A nanobody against a response regulator from Acetobacteraceae

The surface covered by this nanobody lay across two helices of an Acetobacteraceae response regulator and the strand and loops between them. It mixed aliphatic side chains with several acidic groups and an arginine.

Target sequence: MANHGSNTGHRPLKVLVVEDELLIADYLGQVIEDAGHEVAGIAPTVAAALRILDGETVDLVSLDVKLPGGADGVDLAGMLRARGGPPFLFVTGSGDPAFRARCEATGPLAILQKPVSPSALTAVLASAARGAERQEESGPSGSPPRDACG

Starting nanobody sequence: QVQLQESGGGLEQAGDSLRLSCAASGLTVEFHLMGWFRQAPGKEREFVAYISAFDGSTYYTNSVKGRFTISRDNAKNTVYLQMNSLKPEDTAVYYCARARFFTGLVSPEGYRYWGQGTQVTVSS

Predicted starting complex, target first:
């Protein structure tokens, strides 16, 4: 099998896929790996996702909103925000504006409609990779933030 | 970097038992579906068994049911294949692999990462 990490950013992201539908999970994982990133795991429930987050470095979470077991993807997004966890995106089959508004309130990088376009997901992955690089380059400062290069 | 390393192969007599190990680095075996395949001389790589992520559900090809057991030890990040009642037909190179998909898992194309293999030889 050919080596992964050869086609996009310098450092592969480790992406957790939270999705209980096996065909969708396989598809998302394939798009992530084809984009040069790694799948940290696939979790069918919030509880499984939290176990992976506790045991692995995770750079980005892809959240399906509907999940079995009472807690859903919006609940997990809230937990990530509360705990300072990695950034996340939603993958959803719903076009309901009220439902979309609830997702947006959690501060996701994106909300992608099923069926997920490979180019749309790849663009989110590229954006997340740039965000991770900016965080690594930022240093602590006792003065106001620096101006943009000028 | 994902690496899978099989060990425990060797020369056995028919009726003997042998346990293969697959030590993983760069992935956590509990979080993925993991499989064993084998390749006899002159044949294509064929499915033997898999163990599912998390709940550890297992599936076996018919020729090994009741004789082989796939398992894992999450603390050691290792997958095992216990092979009992070995037959000369079990002679092959055995490969550990991590599934790419949750579907289509009895074919080699359903798997992304592979070990280098360990030889099992069963004499009559």
């Amino acid at each position: 099998m050919a080596n992964h990490g050869s086609n996009t950013g310098h450092r592969p992201l480790k992406v957790l896929v939270v999705e209980d539908e096996l065909l969708i999970a396989d598809y998302l994982g394939q798009v992530i790996e084809d984009a040069g990133h790694e799948v940290a795991g696939i979790a069918p429930t919030v509880a499984a996702a939290l176990r992976i987050l506790d045991g692995e470095t995770v750079d980005l979470v892809s959240l399906d909103v509907k999940l079995p077991g009472g807690a859903d993807g919006v609940d997990l997004a809230g937990m990530l925000r509360a705990r300072g966890g990695p950034p996340f995106l939603f993958v959803t089959g719903s076009g309901d504006p009220a439902f979309r508004a609830r997702c947006e309130a959690t501060g996701p990088l994106a909300i992608l409609q099923k069926p997920v376009s490979p180019s749309a997901l790849t663009a989110v992955l590229a954006s997340a990779a740039r965000g991770a690089e900016r965080q690594e380059e930022s240093g602590p400062s006792g003065s106001p933030p620096r101006d943009a290069c000028g | 970097q994902v690496q899978l390393q099989e060990s425990g192969g060797g020369l056995e007599q028919a009726g003997d038992s042998l346990r293969l190990s697959c030590a993983a680095s760069g992935l956590t075996v509990e979080f993925h579906l993991m499989g064993w395949f084998r390749q006899a001389p002159g044949k294509e790589r064929e499915f033997v068994a898999y163990i599912s992520a998390f709940d550890g559900s297992t599936y076996y090809t018919n020729s090994v049911k009741g004789r082989f057991t796939i398992s894992r030890d999450n603390a050691k990040n290792t997958v095992y294949l216990q092979m009992n009642s070995l037959k000369p037909e079990d002679t092959a190179v055995y490969y550990c692999a991590r599934a790419r998909f949750f579907t289509g898992l009895v074919s080699p194309e359903g798997y992304r990462y592979w070990g280098q293999g360990t030889q099992v030889t069963v004499s009559s």

All structures and binding outcomes described here were computed, and none was measured. In the starting model, the binder's CDR1 and CDR2 loops lay around target R51, I52 and E56, while CDR3 followed the helix running from target L22 to E33. Each candidate was made from, and compared with, the best design so far, called the current lead.

The first candidate combined F54S and F102M, and its predicted affinity decreased. Binder F54 in CDR2 had rested on target P44, A48, R51 and I52, and F102 in CDR3 on target L22, A25, D26 and I42. The candidate could not be placed reliably. Removing two rings may have cost nonpolar contact, but the share of each change was unknown.

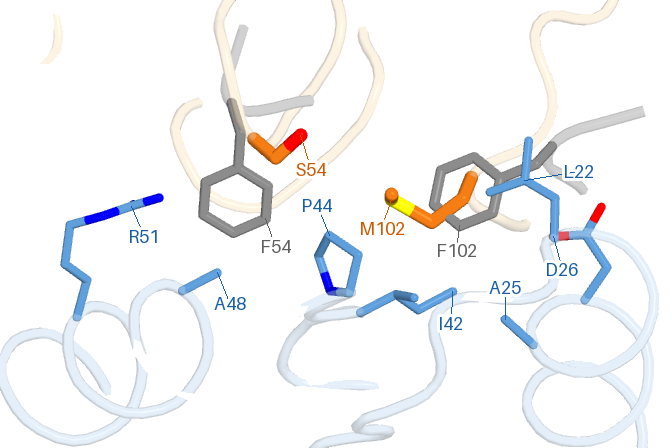
F54S and F102M, with old side chains in gray, new ones in orange and target residues, including L22, I42, P44 and A48, in blue. In every panel, a dashed line is a polar contact in that particular model; only those that persist from model to model count as bonds in the text.

In the calculations, R98H was predicted to weaken binding. The arginine, in CDR3, had formed a salt bridge with target E33, whereas histidine found no lasting partner. Shorter and mostly uncharged, histidine was presumably a poor substitute opposite a carboxylate.

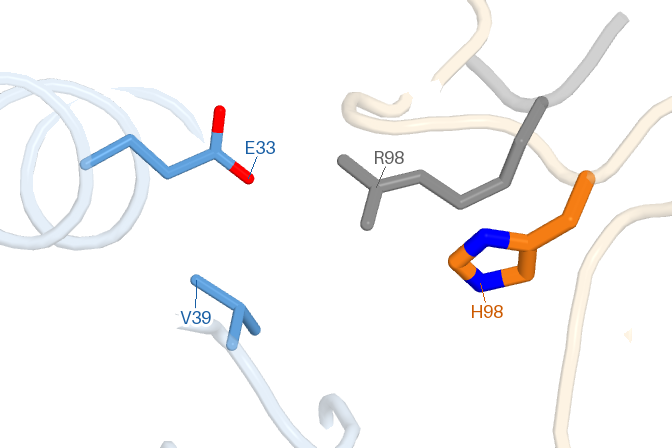
R98H beside target E33 and V39.

In terms of predicted binding, L27G was neither a gain nor a loss. Leucine and glycine alike only grazed target E56 from this CDR1 position. The pose shifted, giving binder R98 a salt bridge with target E56 and taking binder F54 off target I52. These effects may have offset each other, and the change was not kept.

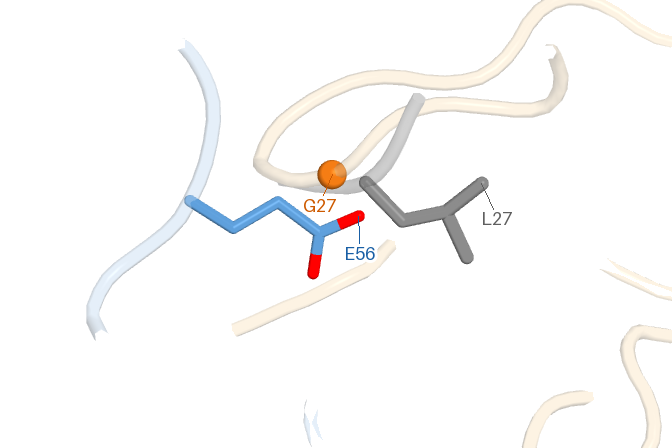
L27G near target E56, with the old binder laid onto the new pose.

T28P was predicted to impair binding severely. The CDR1 threonine had made a hydrogen bond to target E56, and no dependable pose emerged with proline. Proline has neither a hydroxyl nor a backbone NH to offer a carboxylate, and it restricts the shape of a loop; either property could explain the loss.

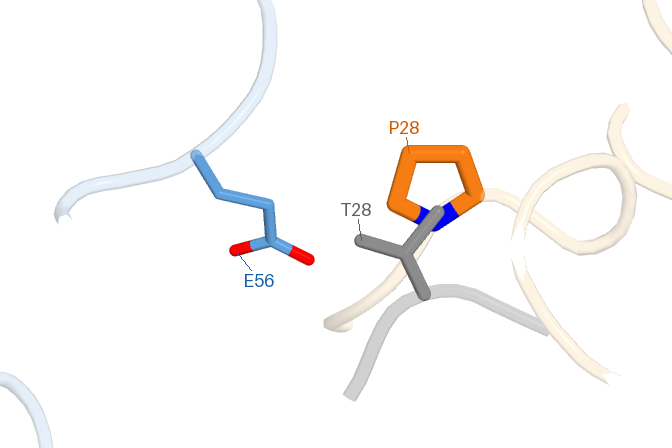
T28P beside target E56.

For the candidate with F102W and T103K, the computed verdict was a greatly impaired binder. Both original CDR3 residues had hydrogen-bonded to target D26 through the backbone, and T103 had also used its hydroxyl. Lysine might seem a natural partner for aspartate, but the binder's position became uncertain. The two larger side chains may have disturbed a closely fitted arrangement.

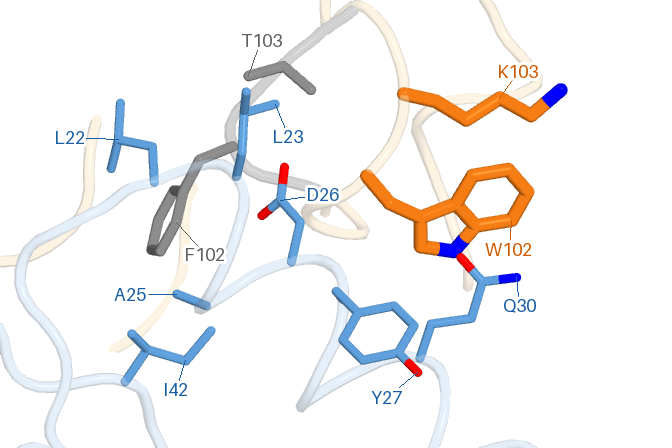
F102W and T103K laid onto the earlier pose, near target L22, D26, Y27 and I42.

With E30R and F102W, expected affinity fell sharply. Binder E30 in CDR1 had formed a salt bridge with target R51, so the reversal would set two positive charges together, while tryptophan again added bulk near target L22 and I42. Either could have been harmful, and there was no trustworthy pose to distinguish them.

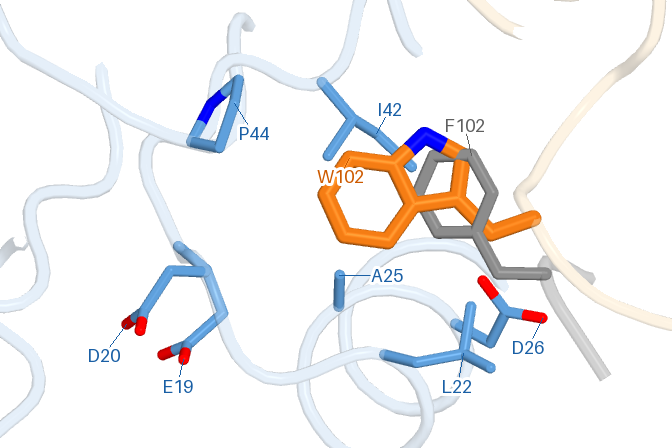
F102W among target L22, A25, D26 and I42.

F31Y was predicted to weaken binding. The phenylalanine, in CDR1, had lain against target I52 and E56, and the tyrosine version could not be positioned with confidence. Since the two differ only by a hydroxyl, this site may have had little tolerance for extra length or polarity at the tip of a rigid ring.

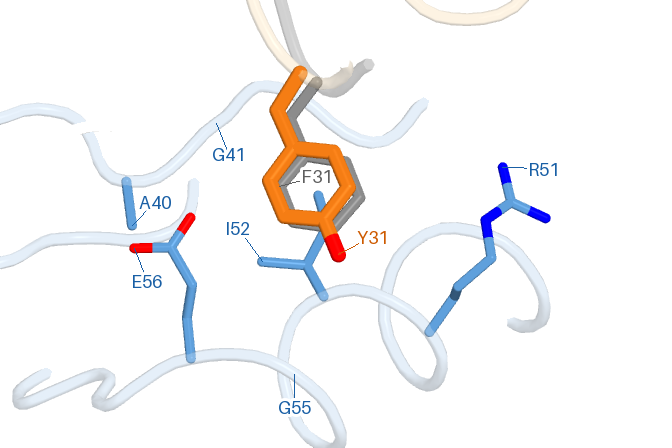
F31Y near target R51, I52, G55 and E56.

R100Y was a large step backward in modelled binding. Binder R100 in CDR3 had only brushed target E33, and the candidate had no reliable pose, so direct contacts did not explain the size of the loss. A positive charge near this acidic stretch may have mattered even without close pairing.

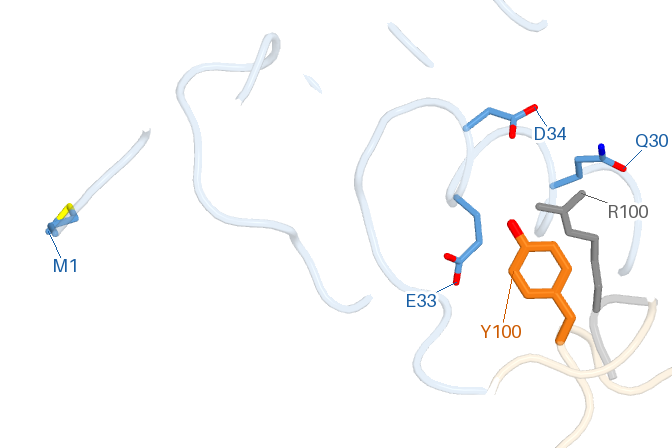
R100Y near target Q30, E33 and D34.

Together, E30D and F102V were predicted to improve binding. The shorter D30 preserved the salt bridge with target R51. V102 gave up the ring's packing against target A25 and D26 but kept contact with L22 and I42, along with the backbone hydrogen bond to D26. A compact nonpolar group thus appeared sufficient there, although neither change could be credited alone. Both were carried forward in what became the current lead.

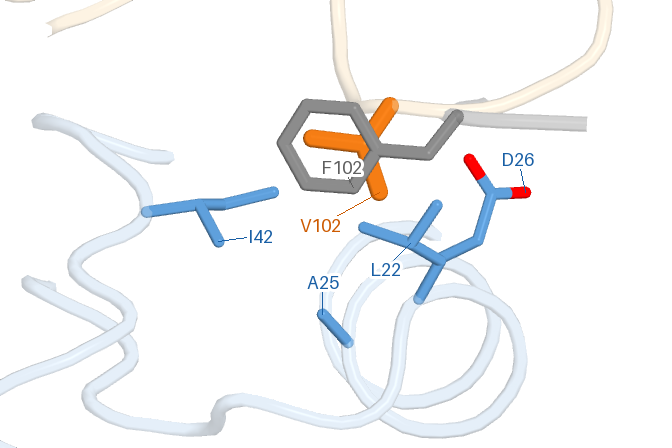
F102V among target L22, A25, D26 and I42.

The verdict on T103W was a much poorer predicted binder. In the current lead, the threonine touched target L22 and D26 and hydrogen-bonded to D26 through both backbone and side chain. Tryptophan left the pose unresolved. Tested alone, this change suggested that the site favored a small hydroxyl-bearing residue, in keeping with the earlier result involving lysine.

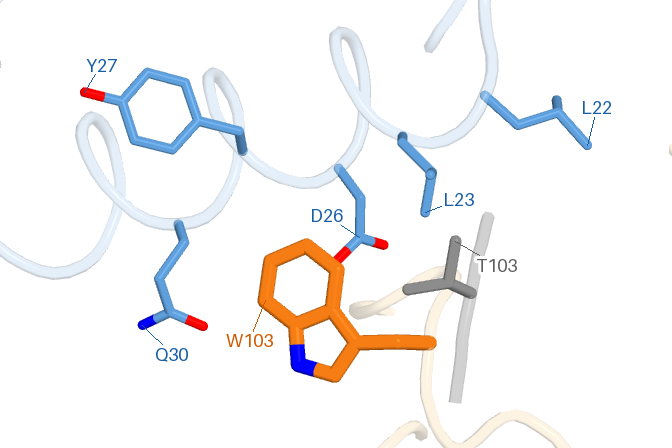
T103W laid onto the earlier pose, near target L22, L23, D26 and Y27.

With V102Y, affinity was expected to decrease. Tyrosine touched target L22 and I42 and kept the backbone hydrogen bond to D26, just as valine had, so the contacts offered no explanation. The larger ring found no additional partner.

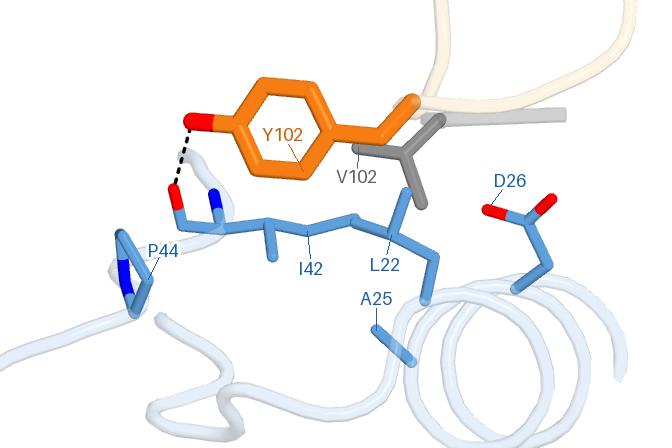
V102Y among target L22, D26, I42 and P44.

The pair R100K and R112L was computed to weaken binding greatly. In the current lead, both CDR3 arginines formed salt bridges with target E33. K100 maintained its bridge, whereas L112 could form none and merely skimmed target E38. The missing charge at 112 was a plausible cause, though a cost from lysine could not be excluded.

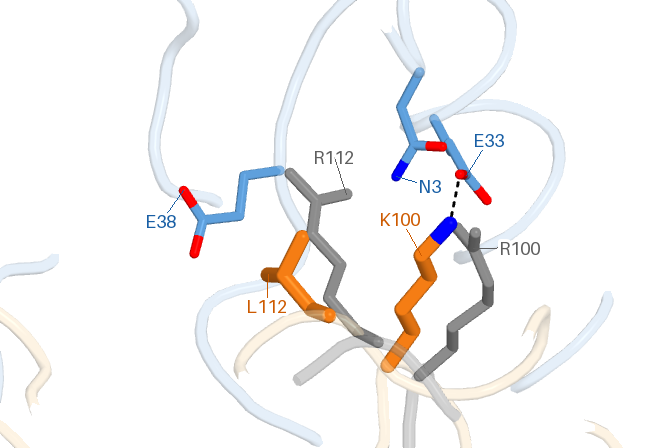
R100K and R112L near target E33 and E38.

In predicted binding, H32L fell far behind the current lead. This CDR1 histidine had made only marginal contact with target A40, and the candidate yielded no credible pose, leaving the loss unexplained by contacts. Histidine may have supported the loop's shape or suited its polar surroundings better.

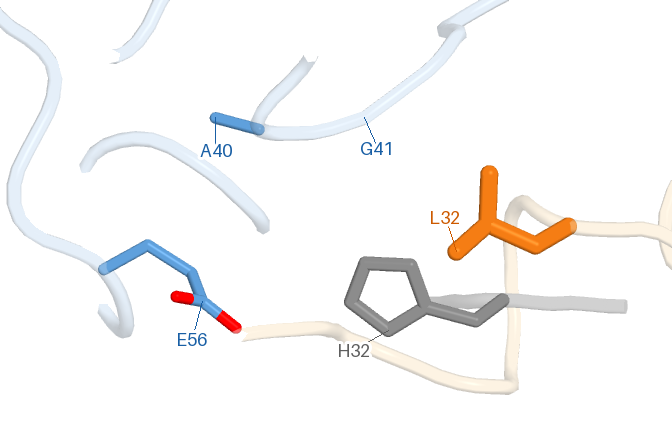
H32L near target A40, G41 and E56.

F31M was predicted to improve binding by a wide margin. Phenylalanine had lain against target R51, I52 and E56; methionine kept R51 and I52 and reached A48 in place of E56. Binder H32 now met target E56, and binder R98 gained hydrogen bonds to the backbone of target V39 and A40, although binder F54 left target I52. The flexible, nonpolar chain may have fitted along the helix and let its neighbors settle. This candidate became the current lead.

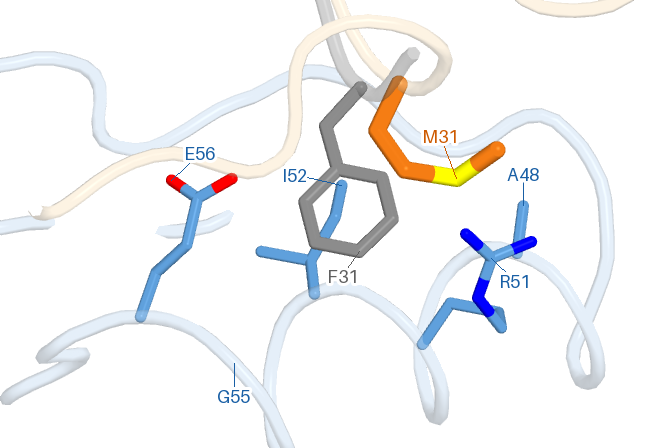
F31M among target A48, R51, I52 and E56.

The candidate with F101Y and R112Y was judged by the model to be an impaired binder. F101 in CDR3 had spread across target D26, G29, Q30, E33 and V39, whereas Y101 packed only against D26 and hydrogen-bonded to Q30. Binder R112 was by now paired with target E38, and Y112 kept that contact without the salt bridge. The new hydrogen bond apparently did not repay the lost packing and charge.

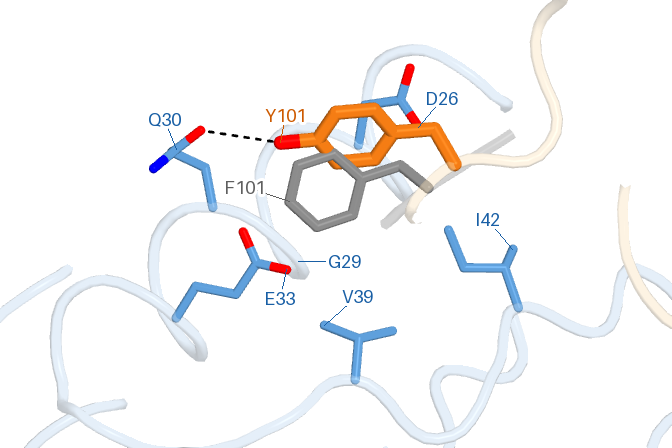
F101Y near target D26, G29, Q30, E33 and V39.

When F101W was combined with Y113G, expected affinity dropped steeply. Tryptophan retained only target G29 and Q30 from the phenylalanine's broad footprint, and glycine lost the hydrogen bond from Y113, in CDR3, to target E38. Binder R112 gained a hydrogen bond to the backbone of target V39, seemingly too little to compensate. Either change could have been mainly responsible.

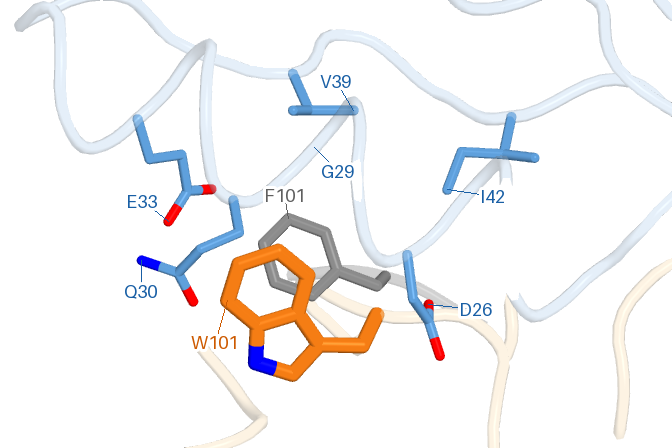
F101W near target D26, G29, Q30, E33 and V39.

L27T with F101I was predicted to weaken binding markedly. Binder L27 had scarcely reached target E56, whereas F101 had covered much of the helix around target G29 and Q30, and the candidate could not be placed securely. The earlier tolerance of glycine at 27 pointed toward the lost ring as the cause, without proving it.

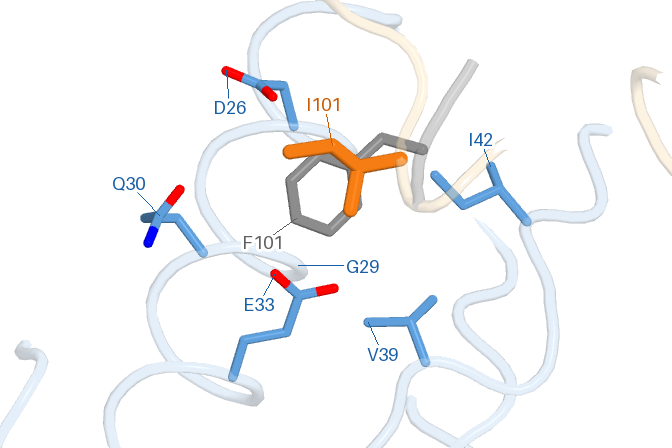
F101I near target D26, G29, Q30, E33 and V39.

In modelled binding, M31L was a step backward from the current lead. Leucine touched target R51, I52 and E56, as phenylalanine once had, and missed A48; binder R112 also lost its packing against target E38. Nonpolar character alone seemed insufficient, and methionine's unbranched reach may have made the difference.

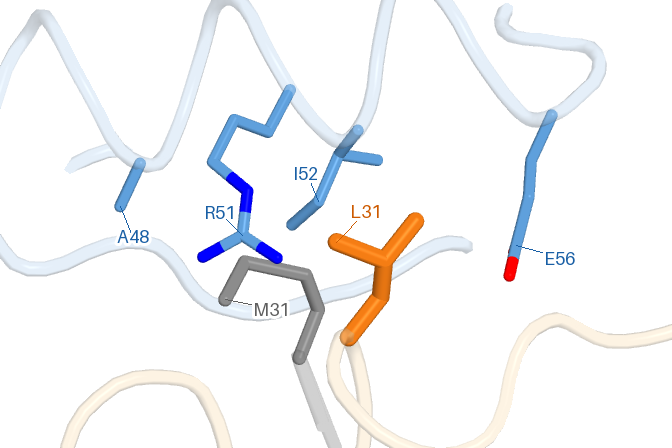
M31L among target A48, R51, I52 and E56.

The best design overall carried E30D, F31M and F102V. It was predicted to bind far better than the starting nanobody, with moderate confidence in the modelled interface.

Final sequence: QVQLQESGGGLEQAGDSLRLSCAASGLTVDMHLMGWFRQAPGKEREFVAYISAFDGSTYYTNSVKGRFTISRDNAKNTVYLQMNSLKPEDTAVYYCARARFVTGLVSPEGYRYWGQGTQVTVSS

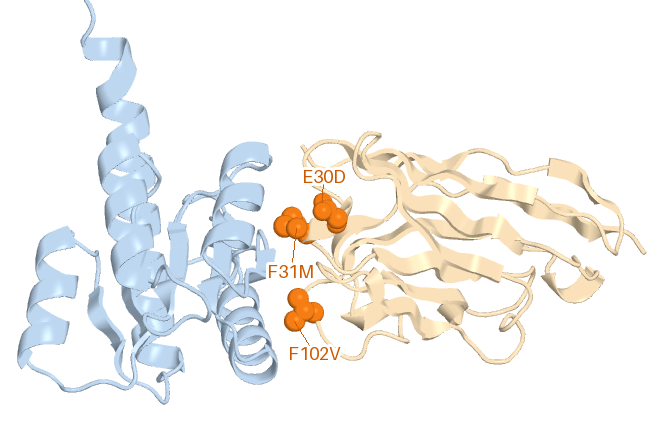
The final complex, with the target in pale blue, the binder in pale orange and the side chains changed by E30D, F31M and F102V as orange spheres.

On the CDR1 and CDR2 side, the predictions favored a flexible methionine at binder position 31 against target A48, R51 and I52, and an acid at 30 opposite target R51. Binder T28 and H32 hydrogen-bonded to target E56, and F54 covered target P44 and A48. In CDR3, the predictions favored phenylalanine at 101 across the helix, a compact valine at 102 against target L22 and I42, and threonine at 103 to hold target D26. Arginines at 98, 100 and 112 engaged the target's V39 and A40 backbone, E33 and E38 respectively, with binder Y113 also bonding to E38.

The predictions disfavored proline at 28, rings or leucine in place of methionine at 31, leucine at 32, bulky side chains at 102 or 103, and loss of positive charge at 98 or 100. Reversing the charge at 30 and replacing F54, F101, R112 or Y113 also looked unfavorable, although that evidence came only from paired changes.